The surface this binder covered runs across a helix, a neighboring group of strands and the chain's far end in YigI, a medium/long-chain acyl-CoA thioesterase from Alphaproteobacteria. It mixes charged side chains with aromatic and small nonpolar ones.

Target sequence: MLADFKPRNPDYDHVVRDSFARQPYMADIGAWIDRLEPGLCELALERRPGLTQQHGFFHGGLVSALTDSAAGYACYSLYPPDSTVLTTEFKVNFLNPAQGTRLRARAQVVKAGKTLFVCQADAYAEESGERRHCLTGLFTMMCLTGKSDQVNFGRDVVST

The starting design was a 94-residue minibinder with no confidently modelled position on the target: SDDEDEEEERVLQQLLARLRNANLSEAQLARLRAIIAQAESQAKRNGGGEPKPVYFMIFIDGEYIYVVLKRERHQRRLVEELREILKEAEDDDQ

Modelled complex:
């Protein structure tokens, strides 16, 4: 039974979506936020050749990166204003080959501390209404209060 | 406000024009599909409620362009126009 988390920032939805959209890596792999609630984030992306390993499965590094980002934003949705998120560690197990046309990562916060958050996250490879559970893990995220998430963007970003 | 709507429309039109004039790579085409998927997923979850802004970033001509569309009509136009661009790119591949 998971706790019913309440956001420390009523503007969490905007803050998370803005942060996610500013991440060039997420844009490059074609990821999007499919679900966002306090303490929960689902990210998804579509398969293409640049994202696979030599047998056509989603690359294990890609699966890990998408899941790490989902965990980060699940935690970030619970952070106070004027903070940012950093992954301190994670441990994952690959369960099945990531065969599919869409990759989905789902992360849920398990423990919301003052500084350290623990998140459980899973990834699924999906095709034609079926899904394969390809990764599970625990992710530890650090809340960096007093550090704005919106500074230090590179010269390659043009904002509206 | 009317100023924000006009600026949002100008940004959208400028982006679409740039995309239509570019020779888009497979990665860029995949990014367009992802943007559509995000916008449609958000529309489905909104139900009949007030739409949330659509945020996305896209790489064109060596630059990352960050866009926020708050108005539902601009979000719908984005999806429609991106689908047209994708269809034209697929037809040209013949």
């Amino acid at each position: 039974m998971l706790a019913d988390f309440k956001p420390r920032n009523p503007d969490y939805d905007h803050v998370v979506r803005d942060s996610f959209a500013r991440q060039p890596y997420m844009a490059d792999i074609g990821a999007w936020i499919d679900r966002l609630e306090p303490g929960l984030c689902e990210l998804a992306l579509e398969r293409r050749p640049g994202l696979t390993q030599q047998h056509g499965f989603f690359h294990g590094g890609l699966v890990s990166a998408l899941t790490d980002s989902a965990a980060g934003y699940a935690c970030y949705s619970l952070y106070p204003p004027d903070s940012t998120v950093l992954t301190t560690e994670f441990k994952v197990n690959f369960l099945n080959p990531a065969q599919g046309t869409r990759l989905r990562a789902r992360a849920q916060v398990v423990k919301a501390g003052k500084t350290l958050f623990v998140c459980q996250a899973d990834a699924y490879a999906e095709e034609s209404g079926e899904r394969r559970h390809c990764l599970t893990g625990l992710f530890t995220m650090m809340c960096l209060t007093g550090k704005s998430d919106q500074v230090n963007f590179g010269r390659d970003v043009v904002s509206t | 406000s009317d100023d924000e709507d006009e600026e949002e429309e100008r940004v959208l039109q400028q982006l679409l024009a740039r995309l239509r004039n570019a020779n888009l790579s497979e990665a860029q085409l995949a990014r367009l599909r992802a943007i559509i998927a995000q916008a449609e997923s958000q529309a489905k979850r909104n139900g009949g409620g007030e739409p949330k802004p659509v945020y996305f970033m896209i790489f064109i001509d060596g630059e990352y362009i960050y866009v926020v569309l708050k108005r539902e009509r601009h979000q719908r136009r984005l999806v429609e126009e991106l689908r047209e661009i994708l269809k034209e790119a697929e037809d040209d591949d013949q």

All structures and outcomes here came from computation, not experiment. Each mutant was built on the best design so far, the current lead, and compared with it. Replacements always refer to the binder.

The first mutant carried A34Y, in the binder's second helix, where the alanine had no reliable contacts. It shifted predicted binding unfavorably. The tyrosine version could not be placed either, leaving the cause unclear.

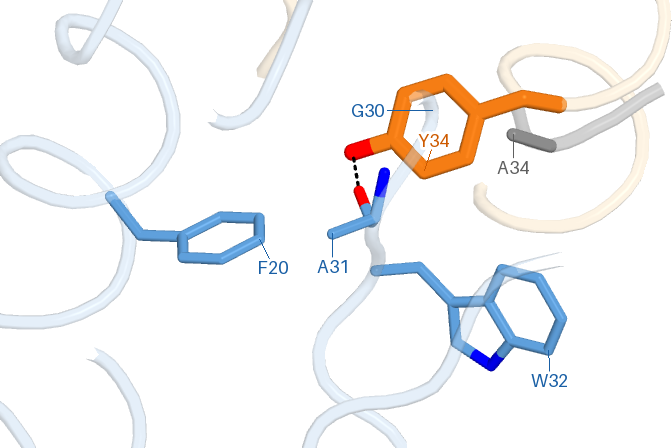
A34Y near target G30 and W32, with the old side chain gray, the new one orange and target residues blue. Only one of the repeated predictions is pictured each time, with dashes for its possible hydrogen bonds; the text counts only contacts that most of the models share.

I65V shortened a second-strand residue that also lacked known partners. In terms of predicted binding, it was neither a gain nor a loss, and the binder remained unplaced.

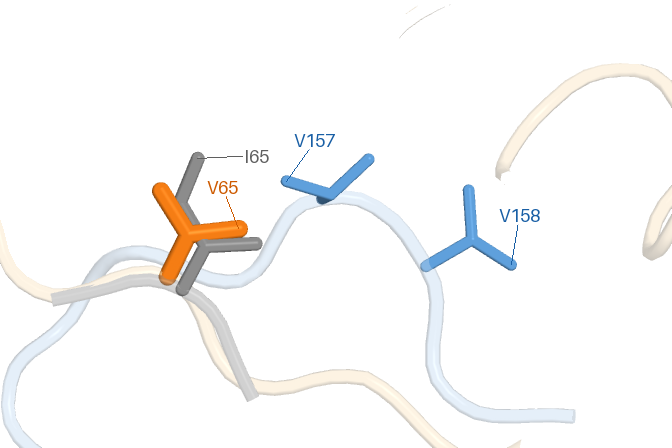
I65V near target V157 and V158.

R45Q replaced a second-helix arginine with no established contacts. Introducing it increased predicted affinity, and this mutant became the current lead. The binder now had a defined position, with Q45 hydrogen bonding to the backbone of target L36. A shorter, neutral amide probably suited that strand better.

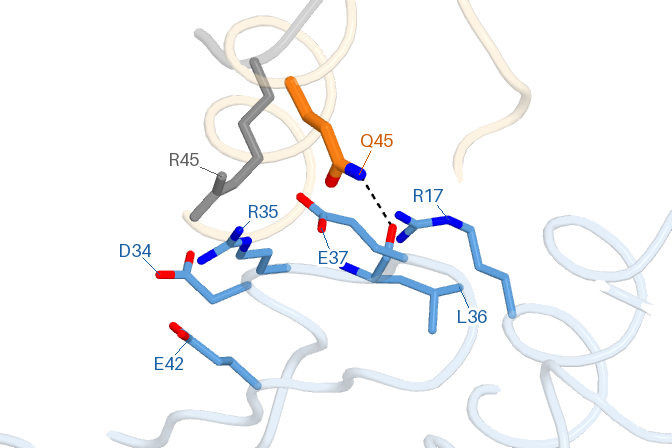
R45Q beside target R35, L36 and E37.

Q38Y changed a residue on the same helix that rested against target W32. Put simply, the binder was predicted to stick far less tightly. It lost its defined position, perhaps because the rigid ring could not fit where glutamine had.

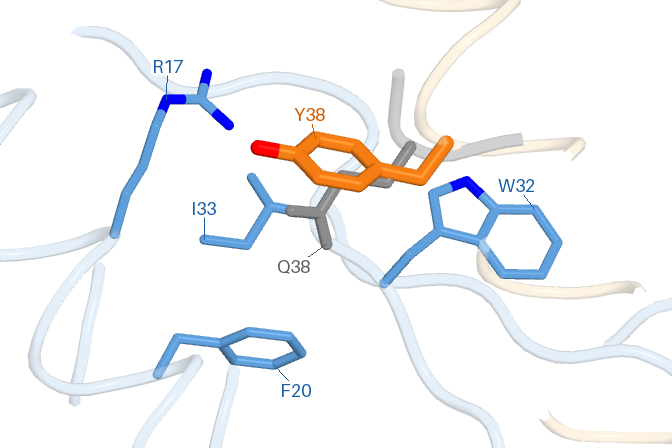
Q38Y with target F20, W32 and I33.

One turn along, S41D replaced a serine that lay against target D34 and hydrogen bonded to its side chain and backbone. My read of the prediction: probably a large loss in affinity. No reliable complex emerged, plausibly because the two aspartates repelled each other.

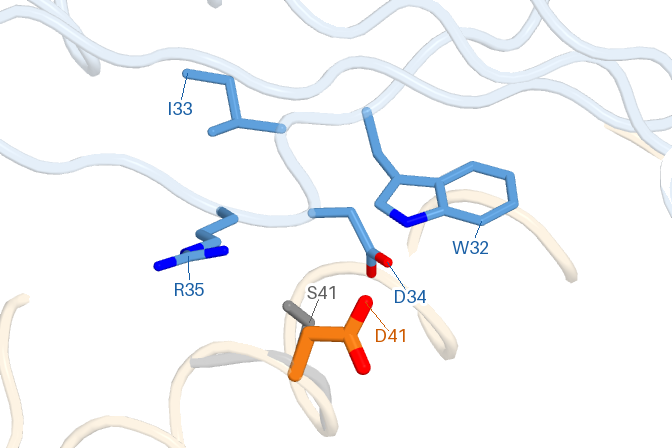
S41D, laid onto the earlier design's pose, near target D34 and R35.

R31N shortened a second-helix arginine that touched target A27 and hydrogen bonded to the backbone of target A31. It seemed to enhance predicted affinity greatly and was carried forward. Asparagine kept the A27 contact without the hydrogen bond, so a compact polar residue may simply have let the helix sit better.

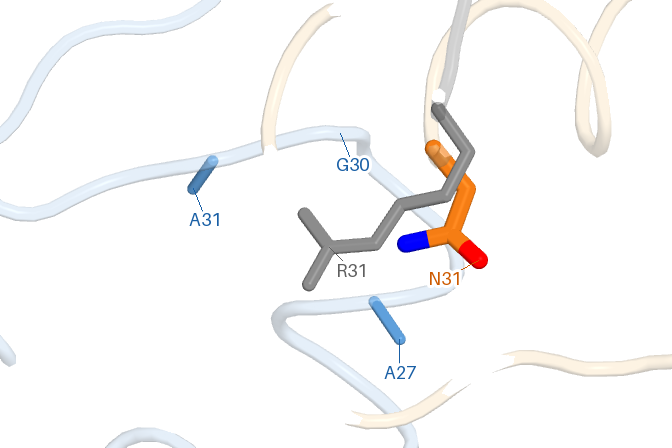
R31N with target A27, G30 and A31.

A34E revisited an alanine now nestled against target G30 and W32. Placed in the current lead, it shifted predicted binding sharply downward. The binder could no longer be placed, suggesting too little room for a long, charged side chain.

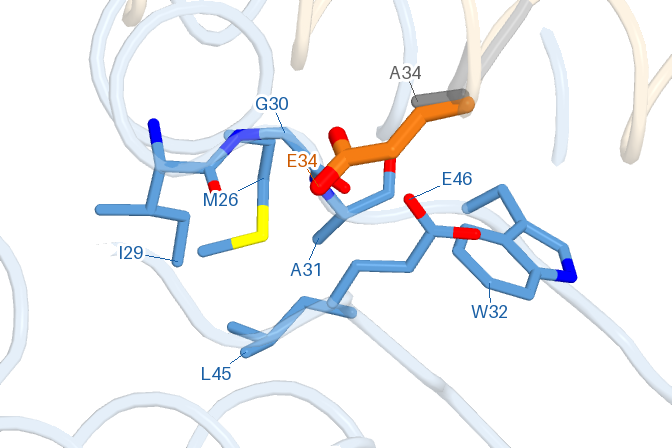
A34E, laid onto the earlier design's pose, near target G30, W32 and E46.

The next mutant combined A34G, A37H and R77E. Both alanines touched target W32, binder A34 also met target G30, and R77, in the third helix, had no lasting partner. For predicted binding, the set was neither a step forward nor back, and it was not kept. H37 retained W32 and added a hydrogen bond to target E46, but glycine only grazed its neighbors, E77 stayed unengaged, and contacts with target V157 and T160 thinned. Gains and losses may have cancelled.

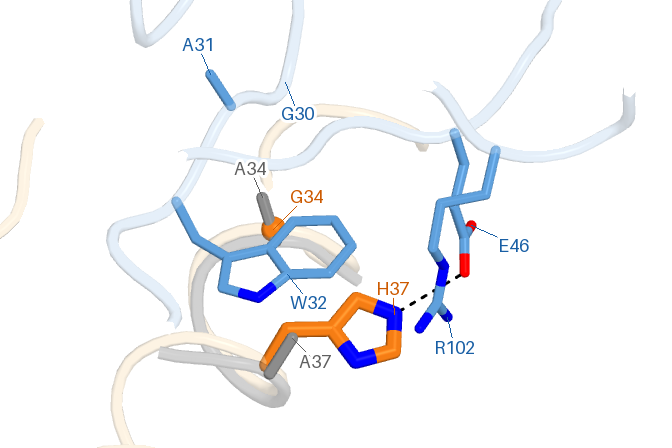
A37H and A34G with target G30, W32 and E46.

Q38K, K52D and M57Q came together. Q38 lay against target W32 and I33, bonding to the latter's backbone; loop residue K52 formed a salt bridge with target D13; and first-strand M57 nestled among target R22, P24, A27 and V157. Introducing them greatly decreased predicted affinity, leaving no dependable complex. Reversing a paired charge and making a greasy contact polar were both plausible causes.

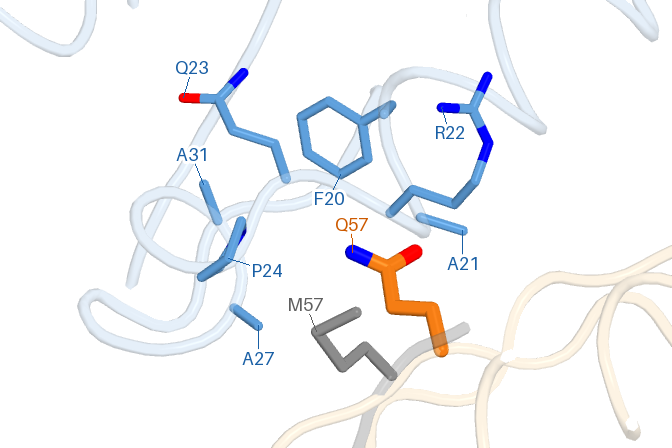
M57Q with target R22, P24 and A27.

Another mutant combined A27V, S41F and V68I. Binder A27, in the second helix, brushed target D28 and R48, S41 held target D34, and second-strand V68 grazed target T160. The binder was predicted to stick much less tightly. V27 reached D28 and I68 changed little, while F41 met D34 without the backbone hydrogen bond. Contacts with target W32, R17 and V157 fell away elsewhere, as though added bulk had shifted the binder.

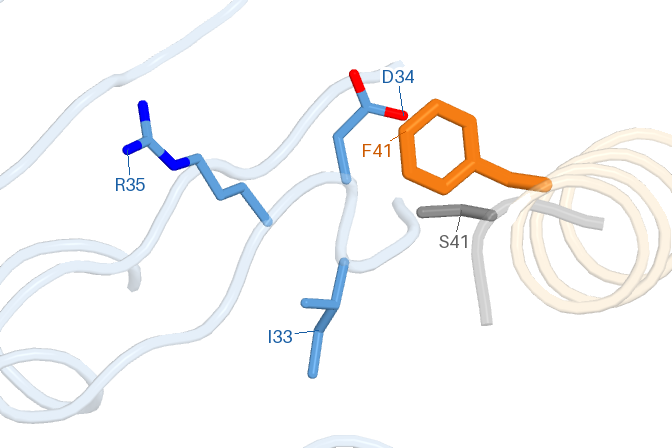
S41F with target I33, D34 and R35.

F59K replaced a first-strand phenylalanine with no consistent partner. My read of the model: probably no real difference, and the current lead stayed. Lysine only brushed target D28, and binder E63 picked up target V158, suggesting a tolerant spot at the rim.

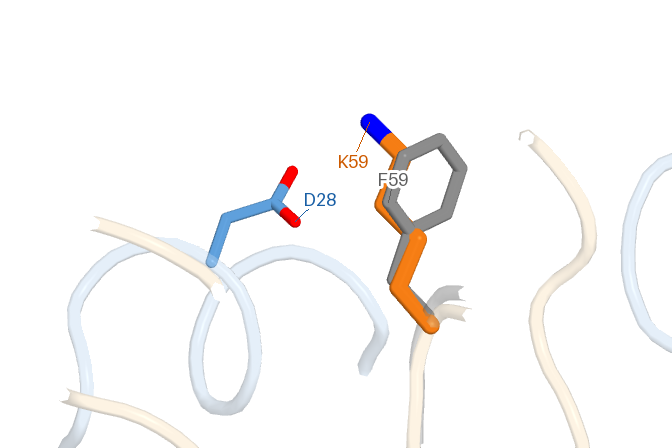
F59K near target D28.

E26Q, N31M and Y55F followed. Binder E26 grazed target R48 and N31 touched target A27. First-strand Y55 lay across target H14, R17 and D18, hydrogen bonding to H14. The trio seemed to diminish predicted affinity severely, and the binder lost its defined position. Losing the tyrosine hydroxyl or lengthening residue 31 could have contributed.

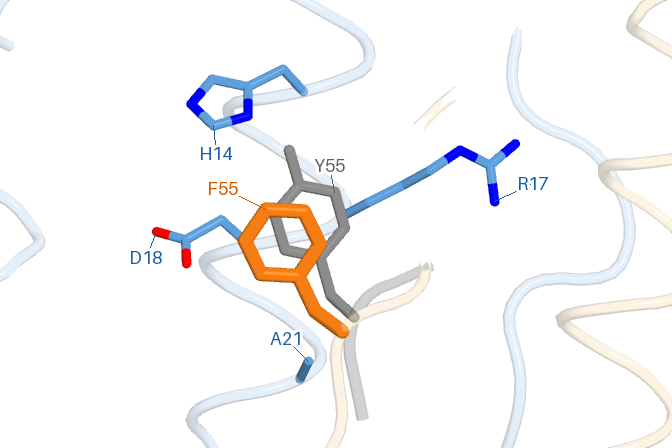
Y55F, laid onto the earlier design's pose, with target H14, R17 and D18.

The next set was R33K, A37L and Y64W. Binder R33 brushed target E46, and A37 touched target W32. Second-strand Y64 lay on target P24, D28 and V157, hydrogen bonded to D28, and paired its backbone with target D156 and V158. The set shifted predicted binding strongly for the worse. K33 and L37 kept the same partners, but W64, though touching target P24, A27 and D28, lost the hydrogen bonds. Binder Y66 also lost its backbone bonds to target T160, so the larger ring may have disturbed the strand pairing.

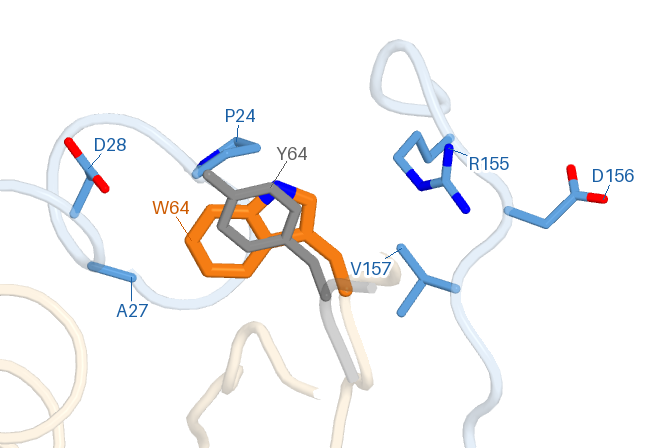
Y64W with target P24, D28 and V157.

S41H, Y55T and I65A altered the serine on target D34, the tyrosine across target H14, R17 and D18, and an isoleucine skimming target V158 and T160. In predicted binding, this was a long step backward. H41 preserved the serine's contacts, but T55 only grazed target D18 and A21, A65 hardly reached target V157, and Y66 let go of the T160 backbone. The smaller strand residues probably left that face poorly supported.

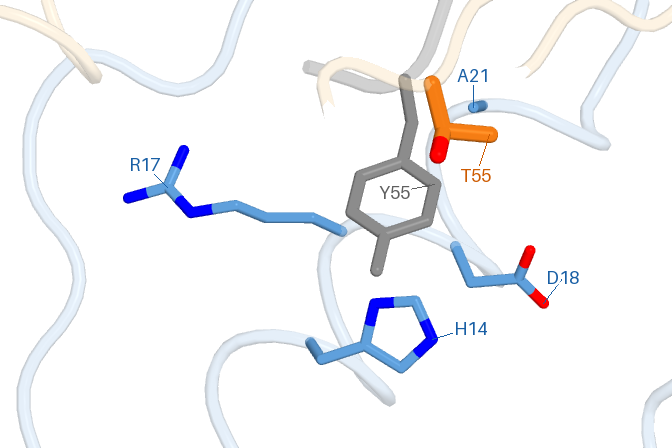
Y55T with target H14, D18 and A21.

A27E, Q45E and Y55L changed the alanine near target D28 and R48, the glutamine bonded to target L36's backbone, and that same tyrosine. Introducing them cut predicted affinity sharply, with no reliable placement. New negative charges near acidic target residues may have hurt, as may the missing aromatic ring.

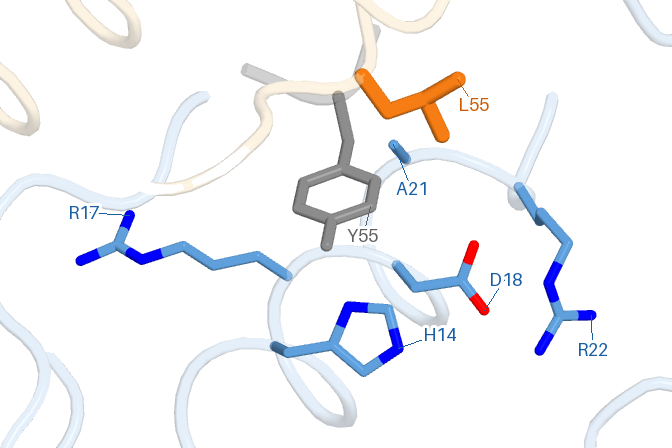
Y55L, laid onto the earlier design's pose, with target H14, R17 and D18.

A37H returned alongside S41A and E50P. Binder A37 touched target W32, S41 bonded to target D34's backbone, and loop residue E50 had no stable partner. Put simply, this mutant was predicted to stick more tightly, and it became the current lead. H37 again paired W32 packing with a hydrogen bond to target E46. A41 stayed against D34 without bonding, and P50 remained unengaged. Alanine may have steadied the helix and proline the loop, but no replacement could be credited alone.

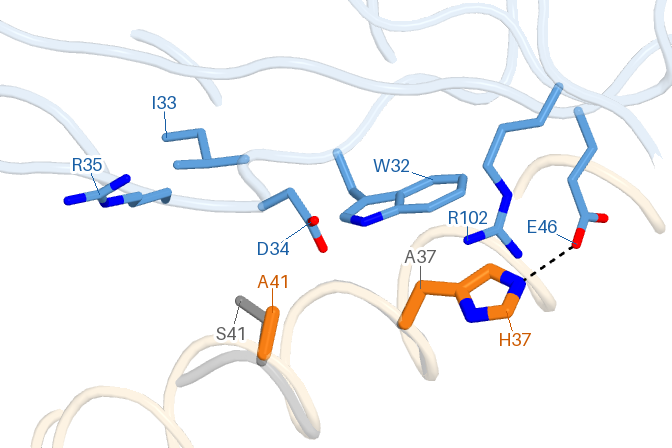
S41A and A37H with target W32, D34 and E46.

Q14R, A30E and H37R changed an unengaged first-helix glutamine, an alanine skimming target G30 and R48, and the histidine on target W32 and E46. My read of the prediction: probably a loss in affinity. R14 found no partner, E30 pressed against E46, and R37 touched W32 and E46 without the hydrogen bond while approaching target R102. Binder R33 lost its salt bridge to E46. Neighboring like charges were a likely cause.

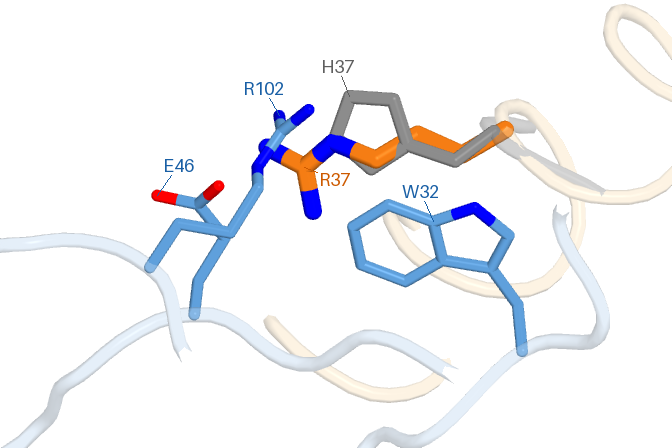
H37R with target W32, E46 and R102.

H37T, Q38R and Y64K replaced that histidine, the glutamine on target W32 and I33, and the tyrosine bonded to target D28, D156 and V158. They seemed to diminish predicted affinity greatly. T37 kept only W32, R38 moved to target F20 and the A31 backbone, and K64 retained only target P24. Elsewhere the binder gained contacts with target R48, P24 and D28 but lost some with D34, R17 and A27, suggesting it had slipped.

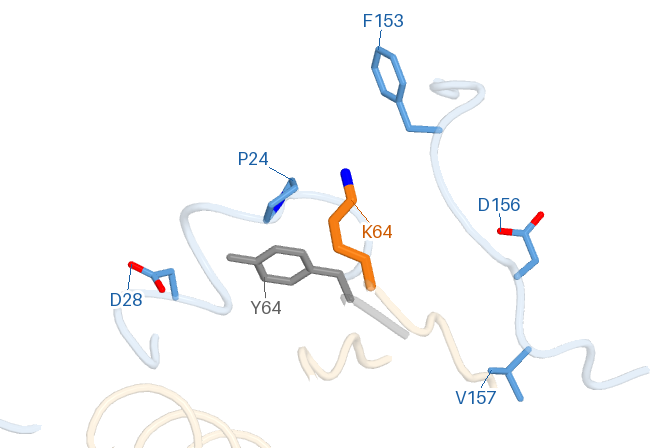
Y64K with target P24, D28 and V157.

The best design overall carried R45Q, R31N, A37H, S41A and E50P. It had a confidently modelled interface and far better predicted binding than the start: SDDEDEEEERVLQQLLARLRNANLSEAQLANLRAIIHQAEAQAKQNGGGPPKPVYFMIFIDGEYIYVVLKRERHQRRLVEELREILKEAEDDDQ

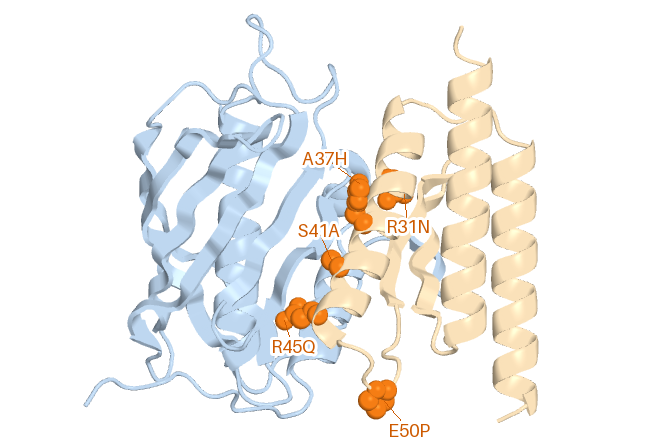
The final complex, with the target pale blue, the binder pale orange and side chains differing from the start as orange spheres.

Against this target, the predictions favored a close-fitting helix beside a paired strand. On the binder's helix, that meant compact, polar N31 against target A27, small residues at 34 and 41, and neutral glutamines at 38 and 45 bonding to the target backbone. Binder H37 and R33 engaged target E46, while Q42 bonded to target R17.

On the binder's strands, the favored design used Y55 across target H14, R17 and D18, and nonpolar M57 near target P24. Y64 and Y66 bonded to target D28 and D18 while pairing their backbones with the target's tail. Every mutant that changed Y55 or Y64 fared much worse, though always with other replacements, and Y66 was never varied.

The predictions argued against bulk at binder positions 34 and 38, acids at 34 and 41, and, less certainly, positive charge near target R102 or anything that loosened the strand pairing.